Designing a minibinder against a DUF72 protein

The target is a DUF72 domain-containing protein from the TACK group.

Target sequence: MLKIGACGWGLRGGKNAYFREFDVVELQSTFYRPVPSKTLEKYRQEAPPGFEYSVKAWQAITHPVSSPTWKKAGKMPELGDPLGLGHLRPTPENFRAWDLILDECRVLGSSFLVIQTPPSFGCNEKAKSGMIDFLSKVERSSLTLGWEPRGDWSRRPEEVGRICERLSLVHVVDPLRRLPALESEVVYFRLHGLGGDETNYKYRYTDSDLSRLASIISTFAESKKVYVMFNNISMGEDALRLKSIMKSLKS

Starting binder: MDFEKLKKLPPDEQIAEVFKYAYQKYLKDKSEDEQDEFFVDFYNSTVGDEGEINFERLEKLLS

Predicted complex (target, then binder):
């Protein structure tokens, strides 16, 4: 099974055009602040049958309050001690944030949650033990959890693989930069553009890039559930181009 | 809204300016639910992973 989409309503015609072309989206608003249940119910009702919502996990559990991403949220959460937030810390604040995230996914009917940690959450024993403690204690229901680490984890794929195996996480990667560190039944690719450290959102994928991406996807899609989510400015257009390439390969 | 002036601001100030403009122009007489729906649509339509605004999509959203 292969679903190709974007990290937002990435077509000029907006959400309605998006529903006509795609069967999956990753929501970004959920990273910045909680979304009211009424809005998520509307999103569920508007979507065609079989349409999947993936959710980017709220920054409360991943990004400390010192992160500049909090300035983009417009307000701070009221979850207790701000110093308990972020870095997947096993704190009352992060467990409360998790409960809100889980409730959003339940209302929306989402099956996948992307947990993106910042570079400040580096590969060290405190980070590993905290993450294991936190994620082993949270309720998941039927939700699949994906982890996209940033920073020095990219030089420690064996550590990433070990953690993902222990915690039953999908290793979320940009496949044009690196492949997943472990085998899993679900593969979740996020495309952040080439030419930057981890991201270059202004990047427009070339036909050569998309052909290479298609070749990589074909390795997994025969036996696995594969998601490919574009996250560059031209994400909708590039996703449509990839869909066309994948369709021609099946012929 | 003056998109050229907006583009010159830092990304976090850009988002704040859009919120200020949208509130004053469209939202101050709307229910809290309607305001939240706008901000959710704003993020999901126009804001990238690192907080960059797609100004083409923003212009459409505000039109």
């Amino acid at each position: 099974m292969l679903k190709i989409g974007a990290c937002g309503w990435g077509l000029r015609g907006g959400k309605n055009a998006y529903f006509r072309e795609f069967d999956v989206v990753e929501l970004q608003s959920t990273f910045y602040r909680p979304v009211p249940s009424k809005t998520l119910e509307k999103y569920r009702q508007e979507a065609p049958p079989g349409f999947e919502y993936s959710v980017k996990a709220w920054q409360a559990i991943t990004h400390p309050v010192s992160s500049p991403t909090w300035k983009k949220a417009g307000k701070m959460p009221e979850l207790g001690d701000p110093l308990g937030l972020g870095h997947l810390r096993p704190t009352p604040e992060n467990f409360r944030a998790w409960d809100l995230i889980l409730d959003e996914c339940r209302v929306l009917g989402s099956s996948f949650l992307v947990i993106q940690t910042p570079p400040s959450f580096g590969c060290n024993e405190k980070a590993k033990s905290g993450m294991i403690d936190f994620l082993s204690k949270v309720e998941r229901s039927s939700l699949t959890l994906g982890w996209e680490p940033r920073g020095d984890w990219s030089r420690r794929p064996e550590e990433v693989g070990r953690i993902c195996e222990r915690l039953s996480l999908v290793h979320v990667v940009d496949p044009l930069r690196r492949l997943p560190a472990l085998e899993s039944e679900v593969v979740y690719f996020r495309l952040h553009g080439l030419g930057g450290d981890e991201t270059n959102y202004k990047y427009r994928y070339t036909d050569s890039d998309l052909s290479r991406l298609a070749s990589i996807i074909s390795t997994f899609a025969e036996s696995k559930k594969v998601y490919v989510m574009f996250n560059n400015i031209s994400m909708g257009e590039d996703a449509l181009r990839l869909k066309s390439i994948m369709k021609s390969l099946k012929s | 809204m003056d998109f050229e002036k907006l583009k010159k601001l830092p990304p976090d100030e850009q988002i704040a300016e859009v919120f200020k403009y949208a509130y004053q122009k469209y939202l101050k007489d709307k229910s809290e639910d309607e305001q939240d729906e706008f901000f959710v649509d704003f993020y999901n339509s126009t804001v990238g992973d690192e907080g960059e605004i797609n100004f083409e999509r923003l212009e459409k959203l505000l039109s």

None of these binders has been made or tested; their structures and binding effects are all predictions.

1. E37->D and V40->L change helix 3, where E37 forms a salt bridge with target K42 and V40 rests against target V35, T39 and Y43. The variant gives a predicted loss of affinity. It cannot be placed reliably on the target, so neither the shorter acid nor the bulkier hydrophobic residue can be singled out.

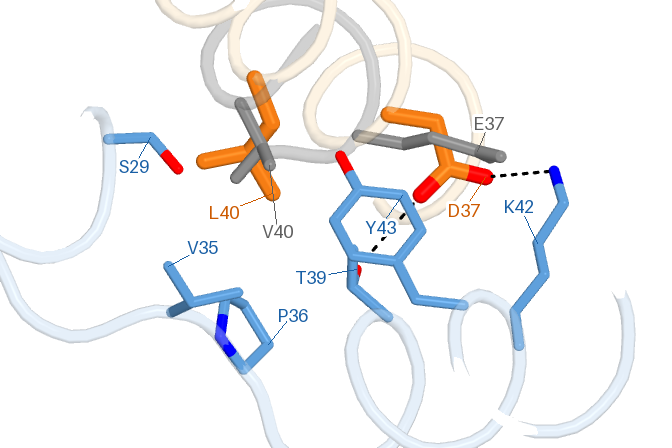
V40->L and E37->D near target V35, T39, K42 and Y43, with old side chains gray, new ones orange and target residues blue. Here and below, any dashes link polar atoms that lie close in one sampled model; the text follows the consensus of the predictions, so the two can differ.

2. E37->W replaces the same acid, while Y43->V replaces a binder ring that contacts target S29 and Y32 and hydrogen-bonds to the target's K72 backbone. With these swaps, the target is expected to find the binder a looser partner. No dependable pose emerges, and losing either residue's contacts could be responsible.

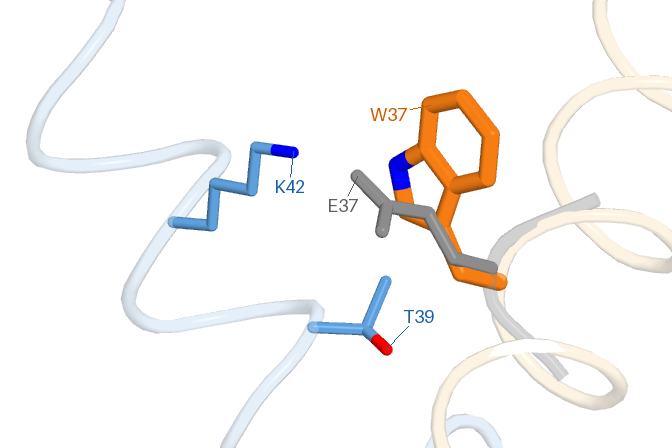
E37->W, overlaid on the parent's pose, near target T39 and K42.

3. E52->R reverses the charge of a loop residue that only grazes target Y201. The prediction is a regression from the parent. The new pose is uncertain, and so faint an original contact does not explain the result.

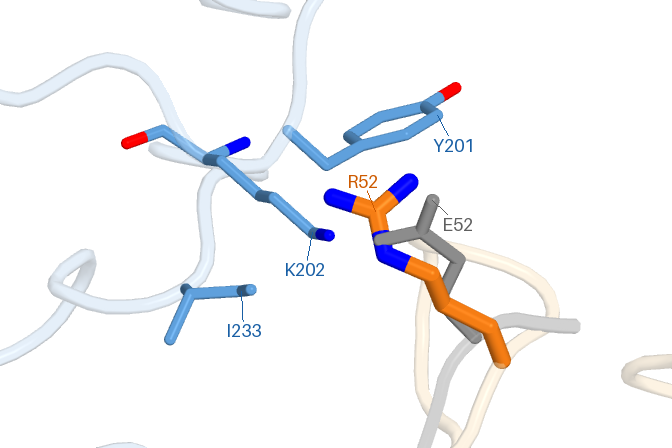
E52->R, overlaid on the parent's pose, near target Y201, K202 and I233.

4. D33->E lengthens a helix 3 acid paired with target K38, and R57->L replaces a helix 4 arginine that hydrogen-bonds to the target's I233 backbone. Modelled binding improves greatly, and this variant becomes the parent. E33 only brushes K38, while L57 settles against target G10 and R12 and binder N54 takes over the bond to I233. Removing a positive charge near R12 while adding nonpolar contact may help, though the two swaps are not tested separately.

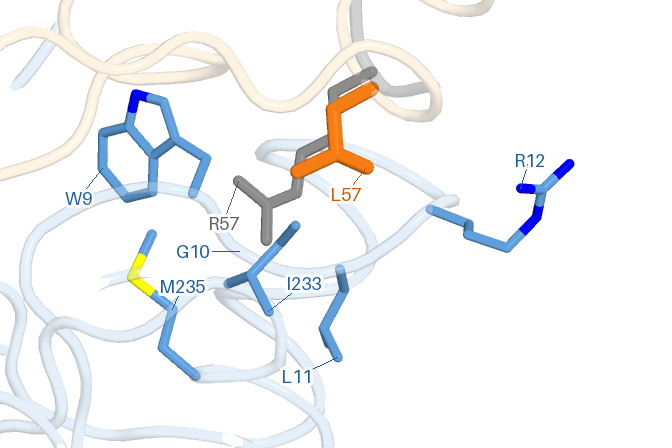
R57->L among target G10, L11, R12 and I233.

5. V47->E puts an acid in place of a loop valine lying against target Y32. This variant is predicted to bind far worse. E47 hydrogen-bonds to Y32 and pairs with target K72, but binder D49 loses its salt bridge to target R190 and its contacts with target N231. The new interactions may pull the loop out of a better arrangement.

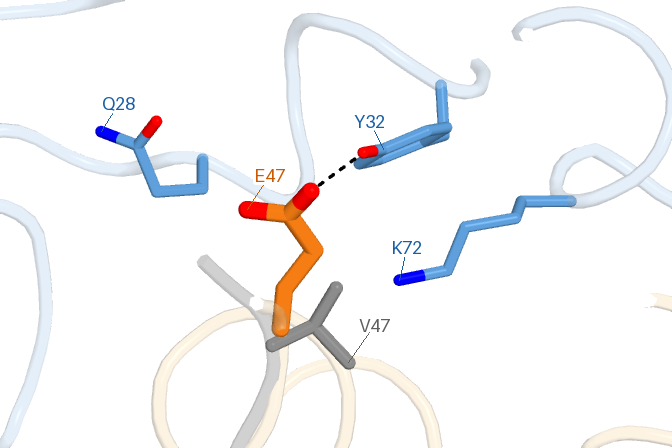
V47->E beside target Q28, Y32 and K72.

6. N44->L changes a helix 3 residue that hydrogen-bonds to the target backbone at W9, Q28 and S29, and to the side chains of target S29 and Y43. The result is a large loss of predicted affinity, with no reliable pose. Leucine is similar in size to asparagine, but its side chain cannot form hydrogen bonds, which probably leaves polar target groups unsatisfied.

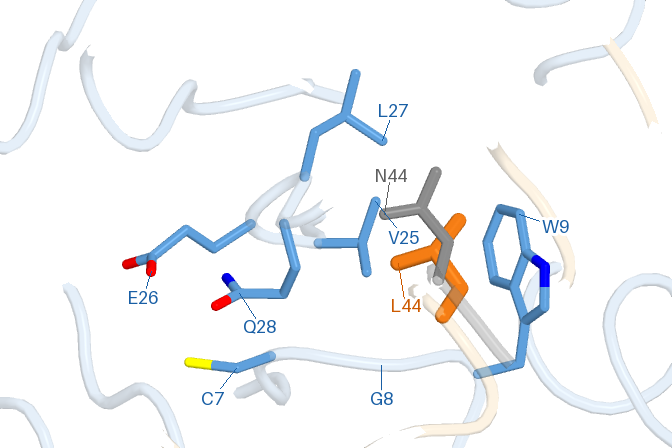
N44->L near target G8, W9, L27 and Q28.

7. E56->K reverses a helix 4 charge that forms a salt bridge with target R12. The target is predicted to find this binder a looser partner. K56 makes no lasting contact, consistent with trading attraction to the arginine for repulsion.

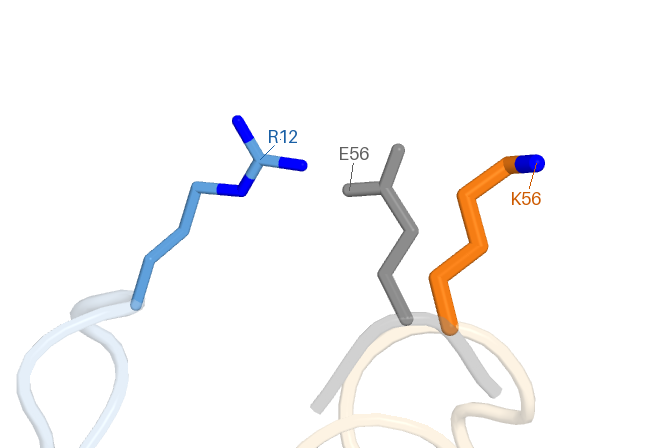
E56->K beside target R12.

8. V40->E changes the valine seated among target S29, V35, T39 and Y43, and N54->Y changes the loop residue bonded to the target's I233 backbone. The computed outcome is a large regression from the parent. E40 hydrogen-bonds to S29 and pairs with target R33, while Y54 leans on I233 without the hydrogen bond. Partly burying a charge, losing that bond, or both could be costly.

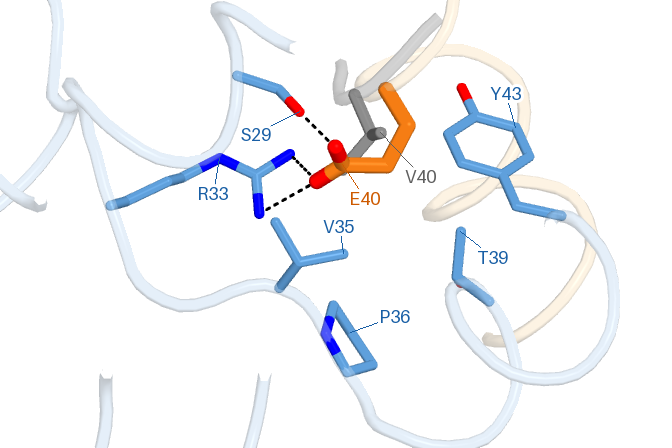
V40->E among target S29, R33, V35, T39 and Y43.

9. N44->H puts a ring in place of the amide that bonds to target Q28, S29 and Y43. Modelled binding is severely impaired, and the binder's placement is unresolved. Histidine can form hydrogen bonds, so polarity alone seems insufficient here; size and geometry probably matter too.

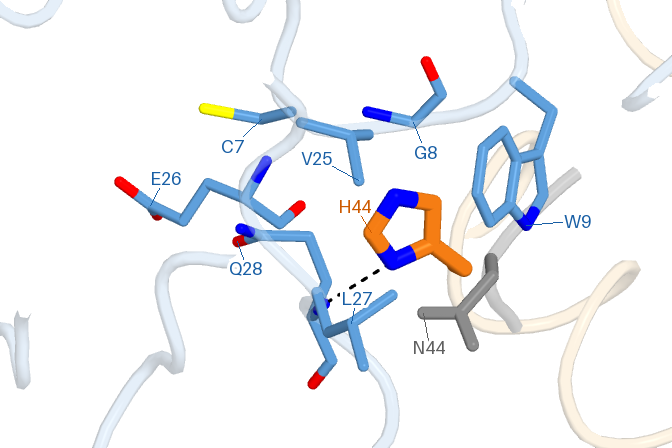
N44->H near target G8, W9, L27 and Q28.

10. V40->A trims the helix 3 side chain touching target S29, V35, T39 and Y43. The variant is predicted to bind better and becomes the parent. A40 only skims S29, T39 and Y43, so added contact does not explain the gain. A smaller residue may let the helix sit more comfortably, and alanine also favors helices more than valine does.

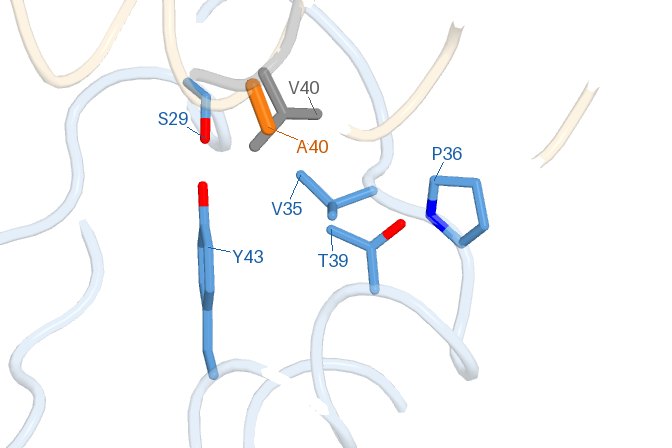
V40->A among target S29, V35, T39 and Y43.

11. D12->E lengthens a helix 2 acid that pairs with target K71 in the parent. Predicted affinity is about level, and the swap is not kept. E12 still touches K71 but loses the salt bridge, suggesting that this pairing contributes little.

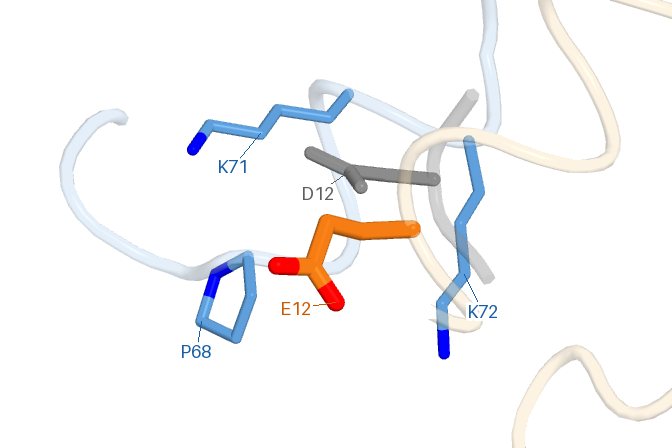
D12->E near target P68, K71 and K72.

12. S45->L changes a helix 3 serine that just reaches target W9, and D49->E lengthens a loop acid bridging to target K56, R150 and R190. With both in place, the target is expected to find a much looser partner. The binder adopts a different pose, with L45 against target L11 and N232. E49 reaches target Q116 and P119 but keeps only the R150 salt bridge. Either larger side chain might have displaced the binder.

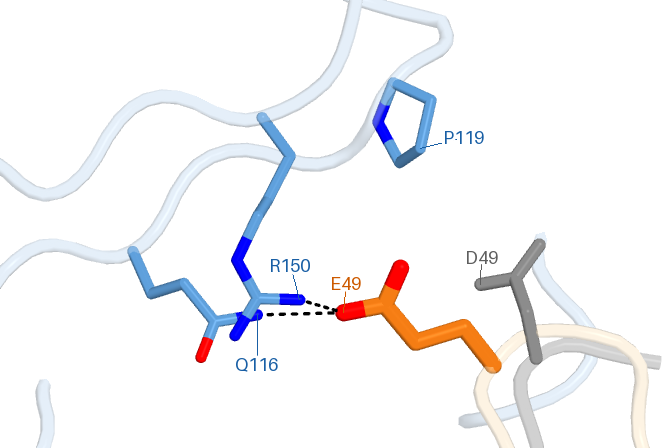
D49->E near target Q116, P119 and R150, with the parent overlaid on the variant's pose.

13. D36->M changes a helix 3 residue resting on target P36, and G51->F changes a loop glycine whose backbone bonds to target Y32. The prediction is a steep regression from the parent. M36 still meets P36, while F51 lies against target Y32 and K72 without that bond, and binder V47 moves off Y32. The ring may distort the loop, although the methionine could share the blame.

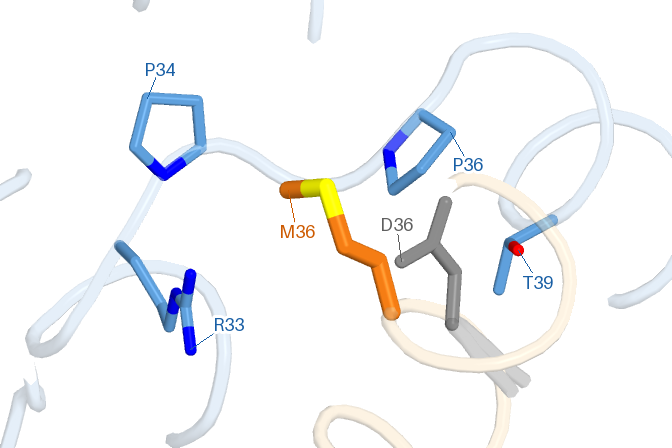
D36->M near target R33, P34, P36 and T39.

14. D12->E returns at the acid paired with target K71, together with I15->D, at a helix 2 isoleucine touching target K72. Modelled binding improves, and both swaps pass into the parent. E12 has no persistent contact, whereas D15 forms a salt bridge with K72; binder E33 and E37 also gain bridges to target K38 and K15, respectively. Since D12->E alone made little difference, the gain likely comes from giving K72 an oppositely charged partner.

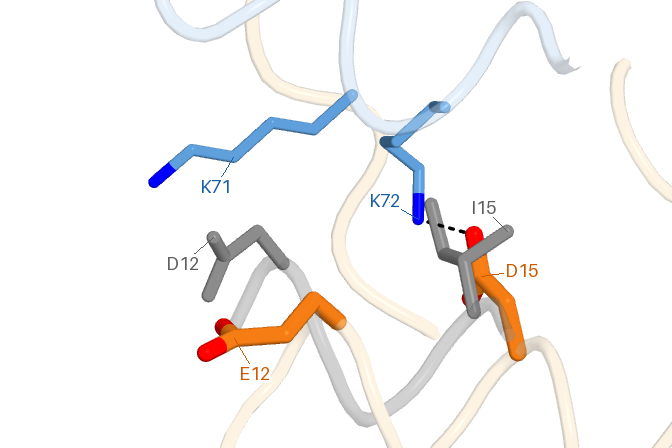
I15->D and D12->E beside target K71 and K72.

15. N44->D turns the amide bonded to target Q28, S29 and Y43 into an acid, and E56->K again replaces the partner of target R12. The variant shows a loss of predicted affinity. D44 keeps most contacts but drops the hydrogen bond to target Y43, and K56 puts a positive charge next to R12. Both changes could contribute.

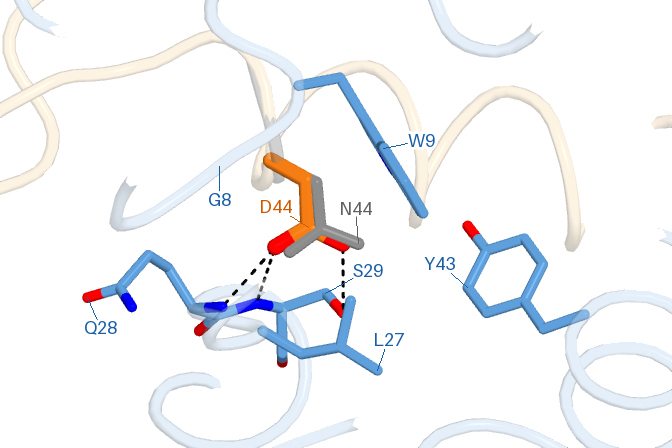
N44->D among target W9, L27, Q28, S29 and Y43.

16. E33->D shortens the acid paired with target K38, while N44->D again replaces the amide held by target Q28, S29 and Y43. The target is predicted to hold this binder more loosely. D33 preserves its salt bridge, whereas D44 again lacks the bond to target Y43, making position 44 the likelier cause.

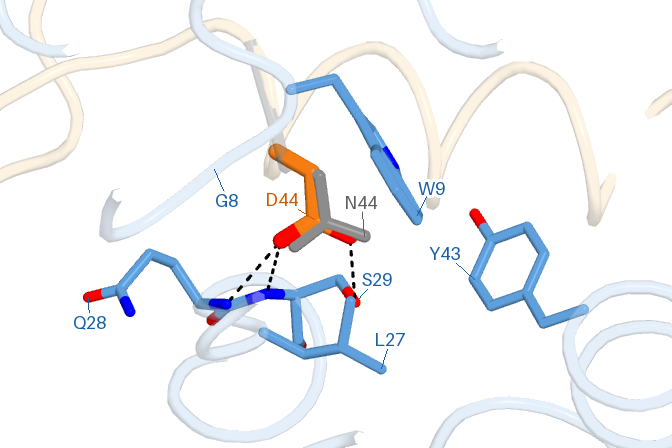
N44->D with target W9, Q28, S29 and Y43 around it.

17. N44->D now comes alone, at the residue nestled against target W9, L27 and S29 and bonded to target Y43. The computed result is a regression from the parent, so this swap suffices for a loss. The bond to Y43 disappears once more. Aspartate has nearly the shape of asparagine, but its charged side chain cannot donate hydrogen bonds, which probably suits a site lined with backbone groups poorly.

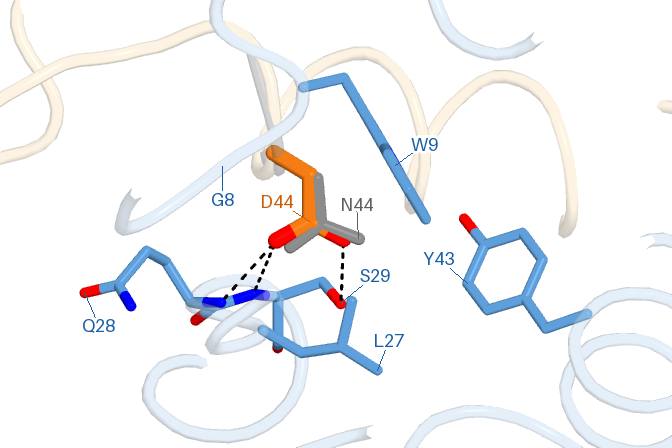
N44->D beside target G8, W9, L27, S29 and Y43.

18. D36->F replaces the acid on target P36, and N44->M replaces the amide bonded to target Q28, S29 and Y43. Modelled binding is greatly impaired. F36 touches target V35 and P36. M44 fits against target G8, W9, L27 and Q28, but retains only the backbone hydrogen bond to W9. Losing the side-chain bonds is a plausible cause, given the other swaps at 44, though F36 may contribute.

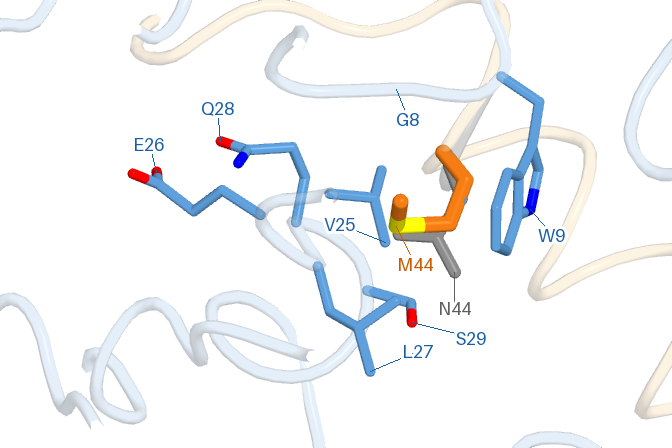
N44->M among target G8, W9, L27, Q28 and S29.

The best design overall is variant 14, which carries D12->E, I15->D, D33->E, V40->A and R57->L. It is predicted to bind far better than the starting binder, and its interface is modelled with confidence.

Final binder: MDFEKLKKLPPEEQDAEVFKYAYQKYLKDKSEEEQDEFFADFYNSTVGDEGEINFELLEKLLS

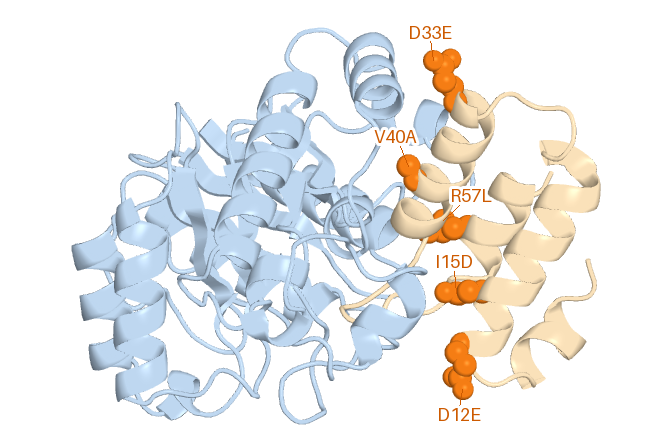
The final complex, with the target pale blue, the binder pale orange and side chains that differ from the start as orange spheres.

The predictions favor a binder anchored by helix 3, with asparagine at 44 bonding to target W9, Q28, S29 and Y43. Leucine, histidine and aspartate each lower predicted affinity there on their own. Nearby, position 40 does better with alanine than valine, and binder Y43 keeps an aromatic ring against target Y32. The favored loop has valine at 47, a short acid at 49 facing target K56 and R150, and glycine at 51, although the evidence for the last two comes from paired swaps.

Around this core, the predictions favor acids facing the target's basic residues: binder 15 with K72, 33 with K38, 37 and 41 with K15, 37 also with K42, and 56 with R12. Leucine at 57, beside target G10 and L11, belongs to the pair of swaps with the largest predicted gain, while either acid serves at 12. The changes to avoid are replacing N44, adding an acid at 47, placing positive charge at 52 or 56 and, less certainly, adding bulk at 40, 49 or 51.